The target was a bacterial archease protein.

Target sequence: MVTMKNKFHFIDHTGDVGVVVFGNSLKELFINAAESLFHILTELENIQEIKSKKVSLQAYSLEELIVDWLNEFIFLFDTQSLLFRRFEIEKLNNCSLEATVWGEEYKEGRHPIKTLIKAVTFHQLEIKEENRNWKAQIIFDL

The starting design was a three-helix minibinder of 63 residues.

Starting sequence: MTLIEQAVLAFRNGGDIDDITKEFRKKAKKVLRKLYGAKEFKKQYDKEYYKFRMKMKEVVKEQ

Backbone model:
Amino acid sequence: MVTMKNKFHFIDHTGDVGVVVFGNSLKELFINAAESLFHILTELENIQEIKSKKVSLQAYSLEELIVDWLNEFIFLFDTQSLLFRRFEIEKLNNCSLEATVWGEEYKEGRHPIKTLIKAVTFHQLEIKEENRNWKAQIIFDL
Amino acid sequence: MTLIEQAVLAFRNGGDIDDITKEFRKKAKKVLRKLYGAKEFKKQYDKEYYKFRMKMKEVVKEQ
Repeated sequence: MVTMKNKFHFIDHTGDVGVVVFGNSLKELFINAAESLFHILTELENIQEIKSKKVSLQAYSLEELIVDWLNEFIFLFDTQSLLFRRFEIEKLNNCSLEATVWGEEYKEGRHPIKTLIKAVTFHQLEIKEENRNWKAQIIFDL
Repeated sequence: MTLIEQAVLAFRNGGDIDDITKEFRKKAKKVLRKLYGAKEFKKQYDKEYYKFRMKMKEVVKEQ
């Protein structure tokens, strides 16, 4: 069963990858957004939960927070060769996030690189809550 | 000295990259919001944070 379409699905976007992400809570929205990033980048299910990292973010808006959240993972991959599978968010509101994330170092042969991601930006970023459900549109620049 | 140059210096002096990144985001948001206001800030922050990430990627690989 492909549970990914309950968490996120792709949309047509010229040259980049667009996703719509869902959550029954703000925490779930952020977790599913992070999962979408690693699904684009590699085979998410191949990532073992060997290492942990603390992620602490402060922002003035929810839009800033999700952009910093996703770009942190791109940065950790680029500078430390880290891939993440499990995301435990301890604190999340419109202005701050505290999380522990679990994964491992990239290993050639174990973690195929499907699509390298250049950045997540504010361009066409949307986050909204409707009927107790959260939805975000995110464009991953390639 | 730019914020990116400060980050590079801190890293080369043995600073922790996670702390350096947190400090860069904080300082860059403050400076850019003051310079550009709320509307233009997002575009300028996207540019500066991308430059920061690319520079730090390069510097980390030197070691």

The site centered on a helical stretch of the target from Glu64 to Thr79, which combined acidic side chains with the aromatic ring of Phe75. Strand and loop residues from Ser56 to Tyr60 and from Ile117 to His123 bordered it. The binder faced this surface with its second and third helices.

All structures and outcomes described here were computed, and none was measured in an experiment. Each mutant was compared with the parent sequence, meaning the best design up to that point.

## Met56→Ser

Met56, in the binder's third helix, lay against the target's Phe75. In silico, Met56→Ser sharply lowered affinity for the target. The mutant could not be placed reliably on the site. Serine is short and polar, and it probably left bare a part of the ring that the long, nonpolar methionine had covered.

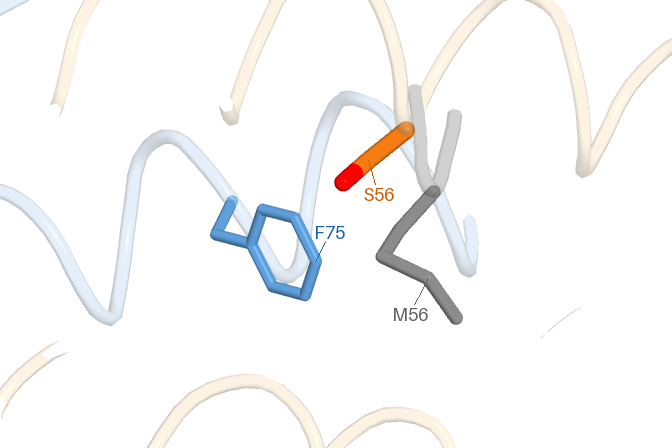
Met56→Ser beside the target's Phe75, with the old side chain in gray, the new one in orange and target residues in blue. Here and below, any dashes link polar atoms that lie close in one sampled model; the text follows the consensus of the predictions, so the two can differ.

## Val60→Ile

Val60, near the end of the binder's third helix, touched the target's Thr79. Under Val60→Ile, predicted binding was worse, and the complex had no dependable arrangement. Isoleucine keeps the branched, nonpolar character of valine and adds only one carbon, so the result suggested little spare room beside Thr79.

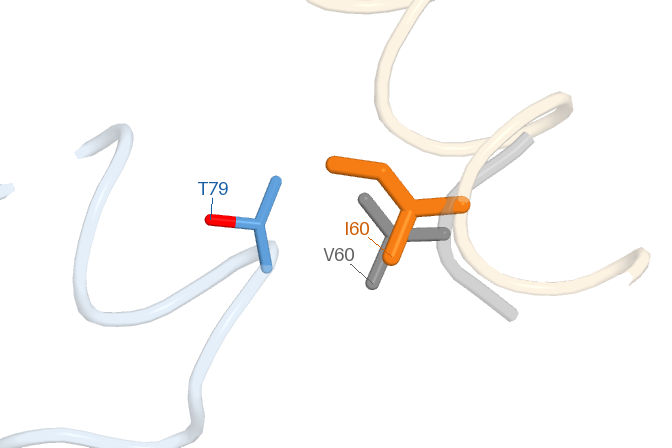
Val60→Ile and the target's Thr79.

## Lys57→Asp

Lys57, in the binder's third helix, rested against the target's Asp78 and formed a salt bridge with it. With Lys57→Asp, modelled binding deteriorated greatly, and no clear binding mode emerged. The mutation replaced a long, positive side chain with a short acid, which probably turned an attraction to Asp78 into repulsion.

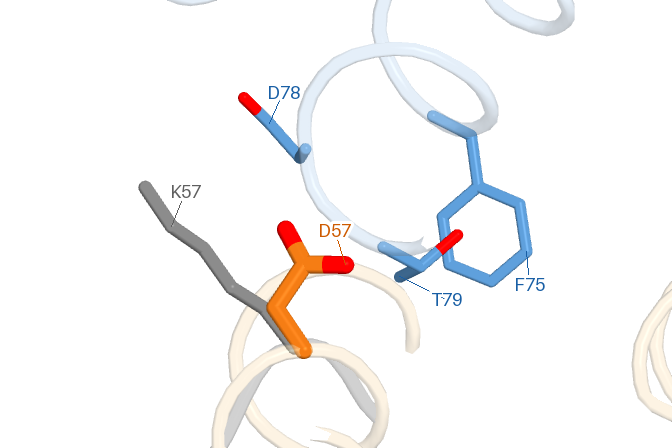
Lys57→Asp, overlaid on the parent's pose, with the target's Phe75, Asp78 and Thr79.

## Lys29→Glu

Lys29, in the binder's second helix, formed salt bridges with the target's Glu64 and Asp68. For predicted binding, Lys29→Glu was detrimental. The mutant's position on the target was uncertain. Glutamate cannot pair with these acids, so the loss of the bridging positive charge was the likely cause.

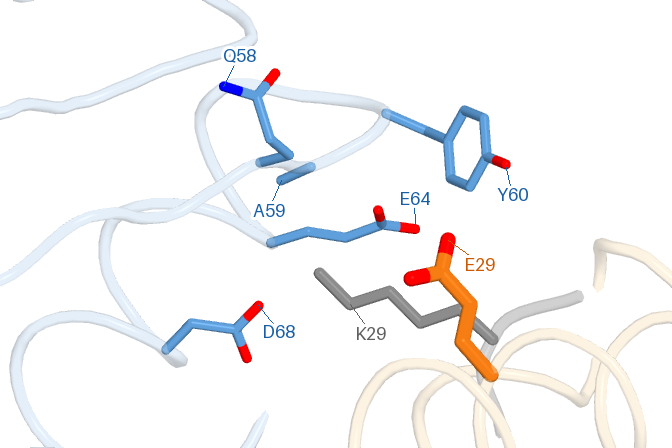
Lys29→Glu with the target's Tyr60, Glu64 and Asp68.

## Val60→Leu

The binder's Val60, the neighbor of the target's Thr79, was next changed to leucine. Introducing Val60→Leu into the parent sequence loosened its predicted grip, and no trustworthy complex was obtained. Leucine and isoleucine branch differently but are both larger than valine, which pointed to size as the shared problem.

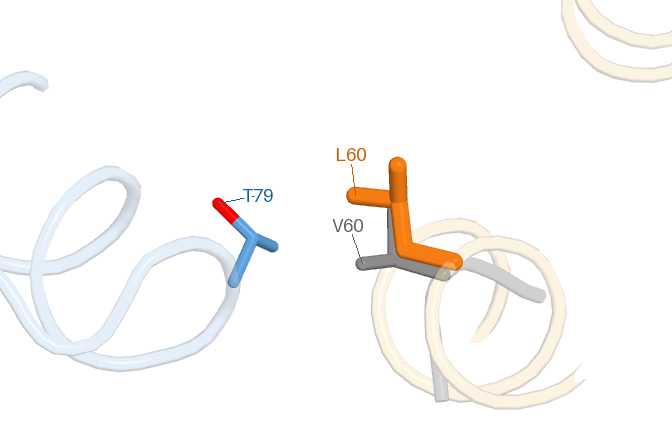
Val60→Leu and the target's Thr79.

## Arg25→Ser

Arg25, in the binder's second helix, lay along the target's Asp68 and formed a salt bridge with Glu72. The prediction for Arg25→Ser was much worse binding, with no well-defined placement on the target. Serine has neither the reach nor the charge to engage this acidic surface, although the mutant did not show which mattered more.

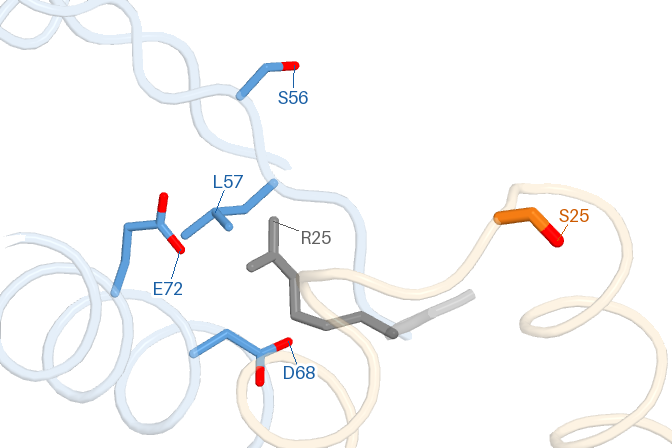
Arg25→Ser, overlaid on the parent's pose, with the target's Ser56, Leu57, Asp68 and Glu72.

## Lys29→Leu

This mutation put a nonpolar side chain in place of the binder's Lys29, which bridged the target's Glu64 and Asp68. In silico, Lys29→Leu greatly reduced affinity, and the bound arrangement was unresolved. Both substitutions at this position removed the positive charge, suggesting that the site needed it. The contacts did not explain why leucine fared worse than glutamate.

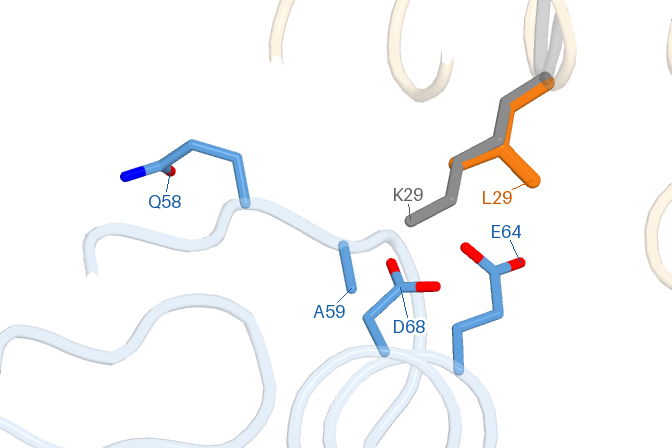
Lys29→Leu, overlaid on the parent's pose, with the target's Gln58, Ala59, Glu64 and Asp68.

## Thr21→Lys

Thr21, in the binder's second helix, sat against the target's Phe75. Under Thr21→Lys, predicted binding was far better, and the mutant became the parent sequence.

Lys21 kept the Phe75 contact and also reached the target's Glu72, lying against it and forming a salt bridge. Lysine probably suited this spot because its hydrocarbon stem could cover the ring while its charged tip met the acid. Elsewhere, the binder's Asp18 gained a hydrogen bond to the target's Gln80, and the binder's Tyr45 lost one to the target's Asp68.

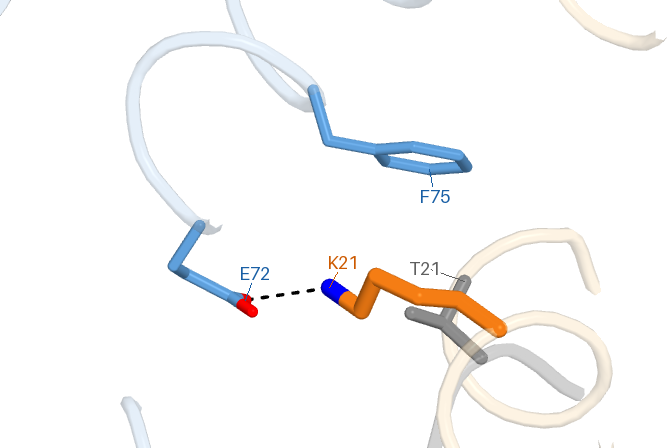
Thr21→Lys with the target's Glu72 and Phe75.

## Phe52→Glu

Phe52, in the binder's third helix, was in contact with the target's Phe75. With Phe52→Glu, computed binding fell well below that of the parent sequence, and the mutant could not be positioned with confidence. The mutation removed a contact between aromatic rings and put a charge in a nonpolar cluster, where shedding water would probably be costly.

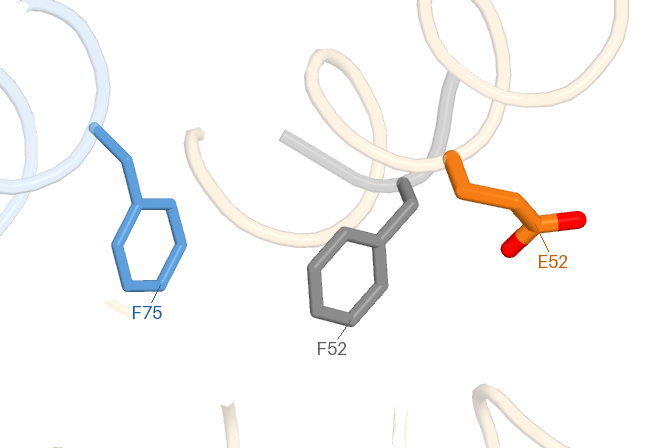
Phe52→Glu and the target's Phe75.

## Arg33→Lys

Arg33, in the binder's second helix, leaned on the target's Tyr60 and formed a salt bridge with Glu64. For predicted binding, Arg33→Lys was beneficial, and it was carried forward alongside Lys21.

Lys33 kept the Glu64 salt bridge but no longer touched Tyr60. The binder's Lys22 gained a hydrogen bond to the target's Ser56, its Lys29 settled against Glu64, and its Tyr45 met Phe122. The bond from the binder's Asp18 to Gln80 and the salt bridge from its Arg25 to Glu72 were lost. The slimmer lysine may have let the helix seat differently, but these mixed changes gave no single explanation.

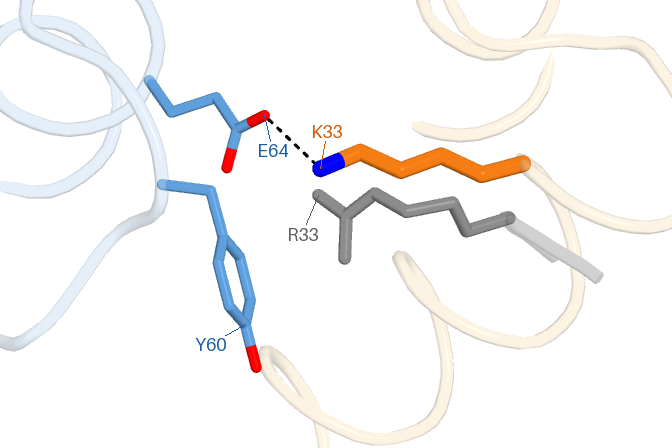
Arg33→Lys with the target's Tyr60 and Glu64.

## Asp46→Asn

Asp46, in the binder's third helix, touched the target's Thr121 and formed a hydrogen bond with the backbone of Phe122. Placing Asp46→Asn in the parent sequence weakened its predicted hold on the target.

Asn46 stayed against Thr121 but lost the backbone bond, probably because a neutral amide is a weaker acceptor than a carboxylate. The binder's Lys22 and Tyr45 also lost their packing with the target's Ser56 and Phe122, respectively, while its Arg53 moved against Asp78.

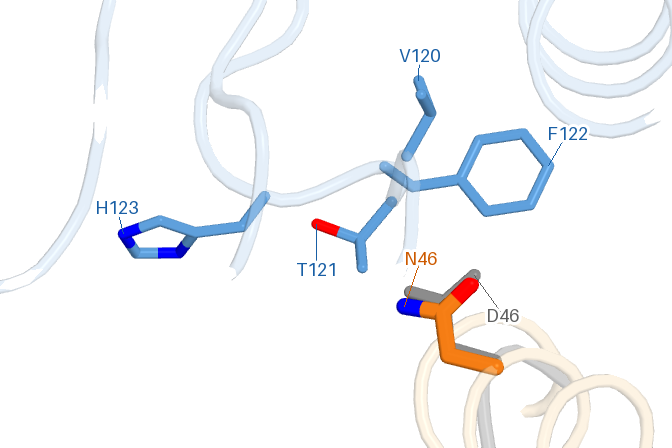
Asp46→Asn with the target's Val120, Thr121, Phe122 and His123.

## Leu9→Glu

Leu9, in the binder's first helix, had no persistent contact with the target. The prediction for Leu9→Glu was essentially no difference in binding, and the parent sequence was retained. Glu9 made no lasting contact either, so the position probably lay too far from the interface for the new charge to matter.

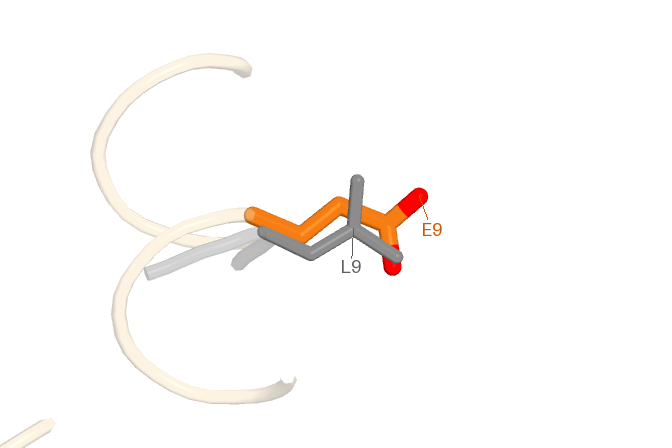
Leu9→Glu, with no target residue near enough to be drawn.

## Lys42→Gln

Lys42, in the binder's third helix, rested on the target's Phe122 and, in this parent sequence, formed a salt bridge with Glu63. In silico, Lys42→Gln lowered affinity by a wide margin.

Gln42 still touched Phe122, but the salt bridge was gone, as were the contacts between the binder's Lys22 and the target's Ser56. The binder's Asp18, Arg25 and Lys33 picked up contacts with the target's Gln80, Glu72 and Tyr60, respectively, and Asp18 no longer sat close to the like-charged Glu72. These changes evidently did not compensate, suggesting that a positive charge near Glu63 mattered.

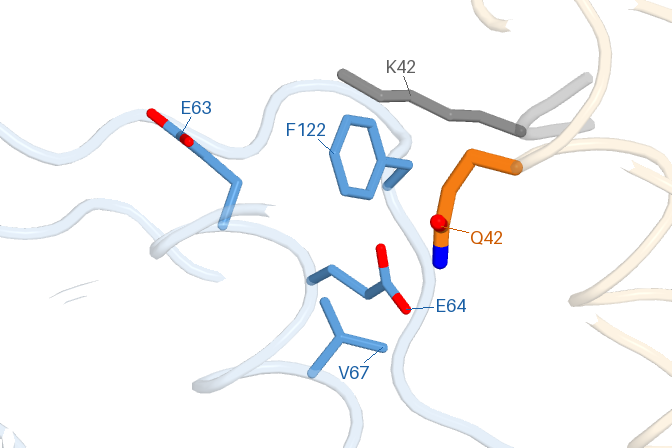
Lys42→Gln with the target's Glu63, Glu64, Val67 and Phe122.

## Lys57→Leu

In this parent sequence, the binder's Lys57 lay against the target's Asp78, though without the earlier salt bridge. Under Lys57→Leu, modelled binding was much worse. Leu57 touched both Asp78 and Thr79, so broader contact did not help. Together with the aspartate mutant, this suggested that a positive charge near Asp78 was useful even without a steady salt bridge.

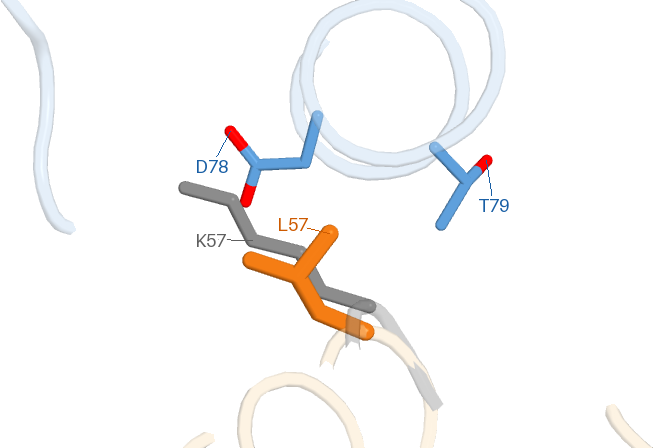
Lys57→Leu with the target's Asp78 and Thr79.

## Lys33→Glu

The binder's Lys33 formed a salt bridge with the target's Glu64. With Lys33→Glu, predicted binding deteriorated steeply, and no convincing complex was found. Arginine and lysine had both paired with Glu64, whereas glutamate would be expected to repel it. The position therefore appeared to need a positive charge.

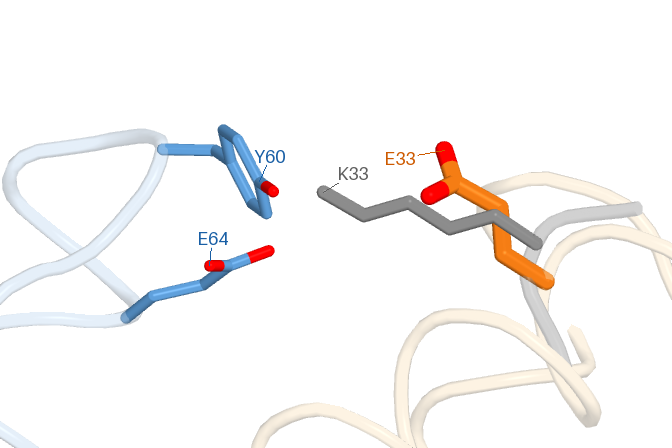
Lys33→Glu with the target's Tyr60 and Glu64.

## Phe52→Leu

The binder's Phe52, which lay against the target's Phe75, was changed to a smaller nonpolar residue. For computed binding, Phe52→Leu was strongly detrimental.

Leu52 still touched Phe75, and the binder's Tyr49 and Arg53 gained packing with the target's Phe75 and Asp78, respectively. The contacts alone therefore did not account for the decline. Since glutamate had also fared poorly here, the broad, flat ring of phenylalanine probably supplied a fit that neither replacement could match.

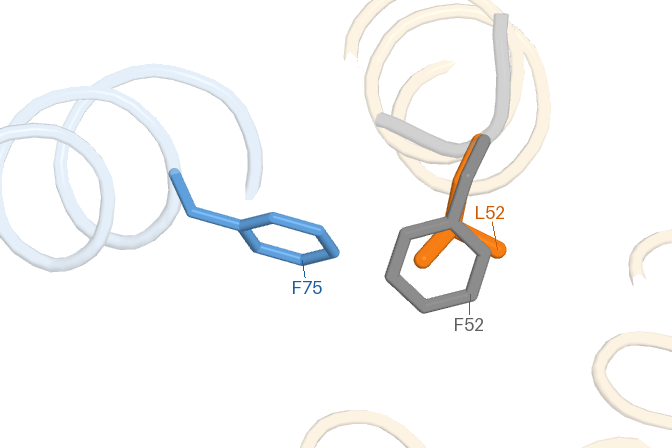
Phe52→Leu and the target's Phe75.

## Asp46→Glu

The binder's Asp46 touched the target's Thr121 and was hydrogen bonded to the backbone of Phe122. Adding Asp46→Glu to the parent sequence tightened its predicted grip, and the mutation was kept.

Glu46 preserved both interactions and also lay against Phe122. Unlike asparagine, it retained the carboxylate, and its extra methylene probably allowed a closer fit to the target's loop. The gain came despite the binder's Arg25 losing a salt bridge with Asp68 and its Tyr45 losing contact with Phe122.

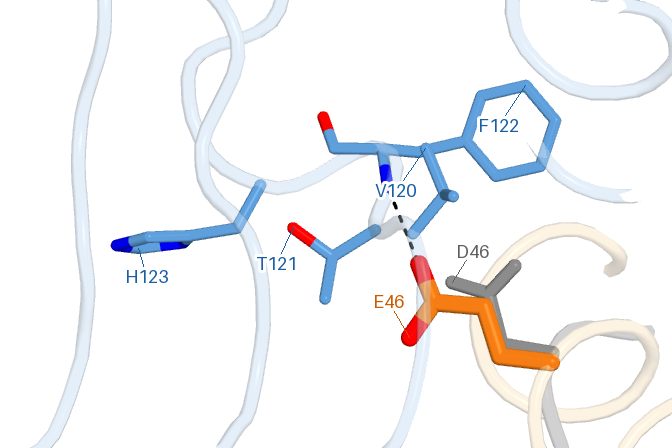
Asp46→Glu with the target's Val120, Thr121, Phe122 and His123.

## Final design and preferences of the site

The best design combined Thr21→Lys, Arg33→Lys and Asp46→Glu. It was predicted to bind far better than the starting design, and its interface was modelled with confidence.

Final sequence: MTLIEQAVLAFRNGGDIDDIKKEFRKKAKKVLKKLYGAKEFKKQYEKEYYKFRMKMKEVVKEQ

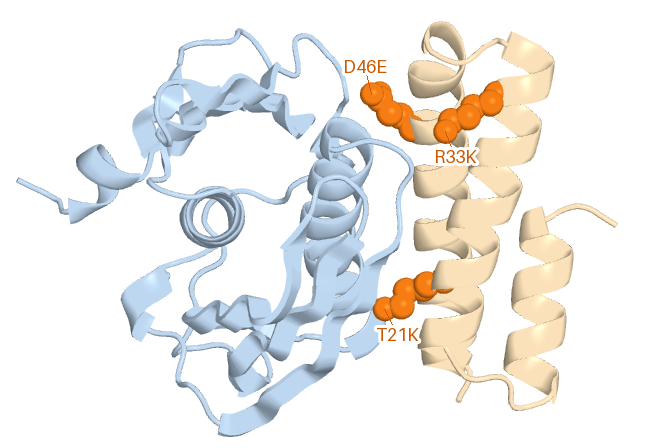
The final complex, with the target in pale blue, the binder in pale orange and the side chains that differ from the start as orange spheres.

The predictions favored long, positively charged binder side chains along the target's acidic surface: Lys21 at Glu72, Arg25 at Asp68, Lys29 at Glu64 and Asp68, Lys33 at Glu64, Lys42 near Glu63 and Phe122, and Lys57 at Asp78. Lysine was preferred to arginine at position 33. The binder's Arg53 also paired with the target's Asp78 and bonded to the backbone of Lys118, but it was never mutated.

Around the target's Phe75, the predictions favored an aromatic ring at binder position 52, a long nonpolar side chain at 56, and the stem of Lys21. The compact Val60 suited the space beside the target's Thr79. At binder position 46, facing the backbone of the target's Phe122, they favored an acid, with glutamate ahead of aspartate.

The changes to avoid, according to the predictions, were neutralizing or reversing the binder's positive interface charges, shrinking or charging the Phe52 and Met56 cluster, enlarging Val60, and replacing the acid at position 46 with an amide.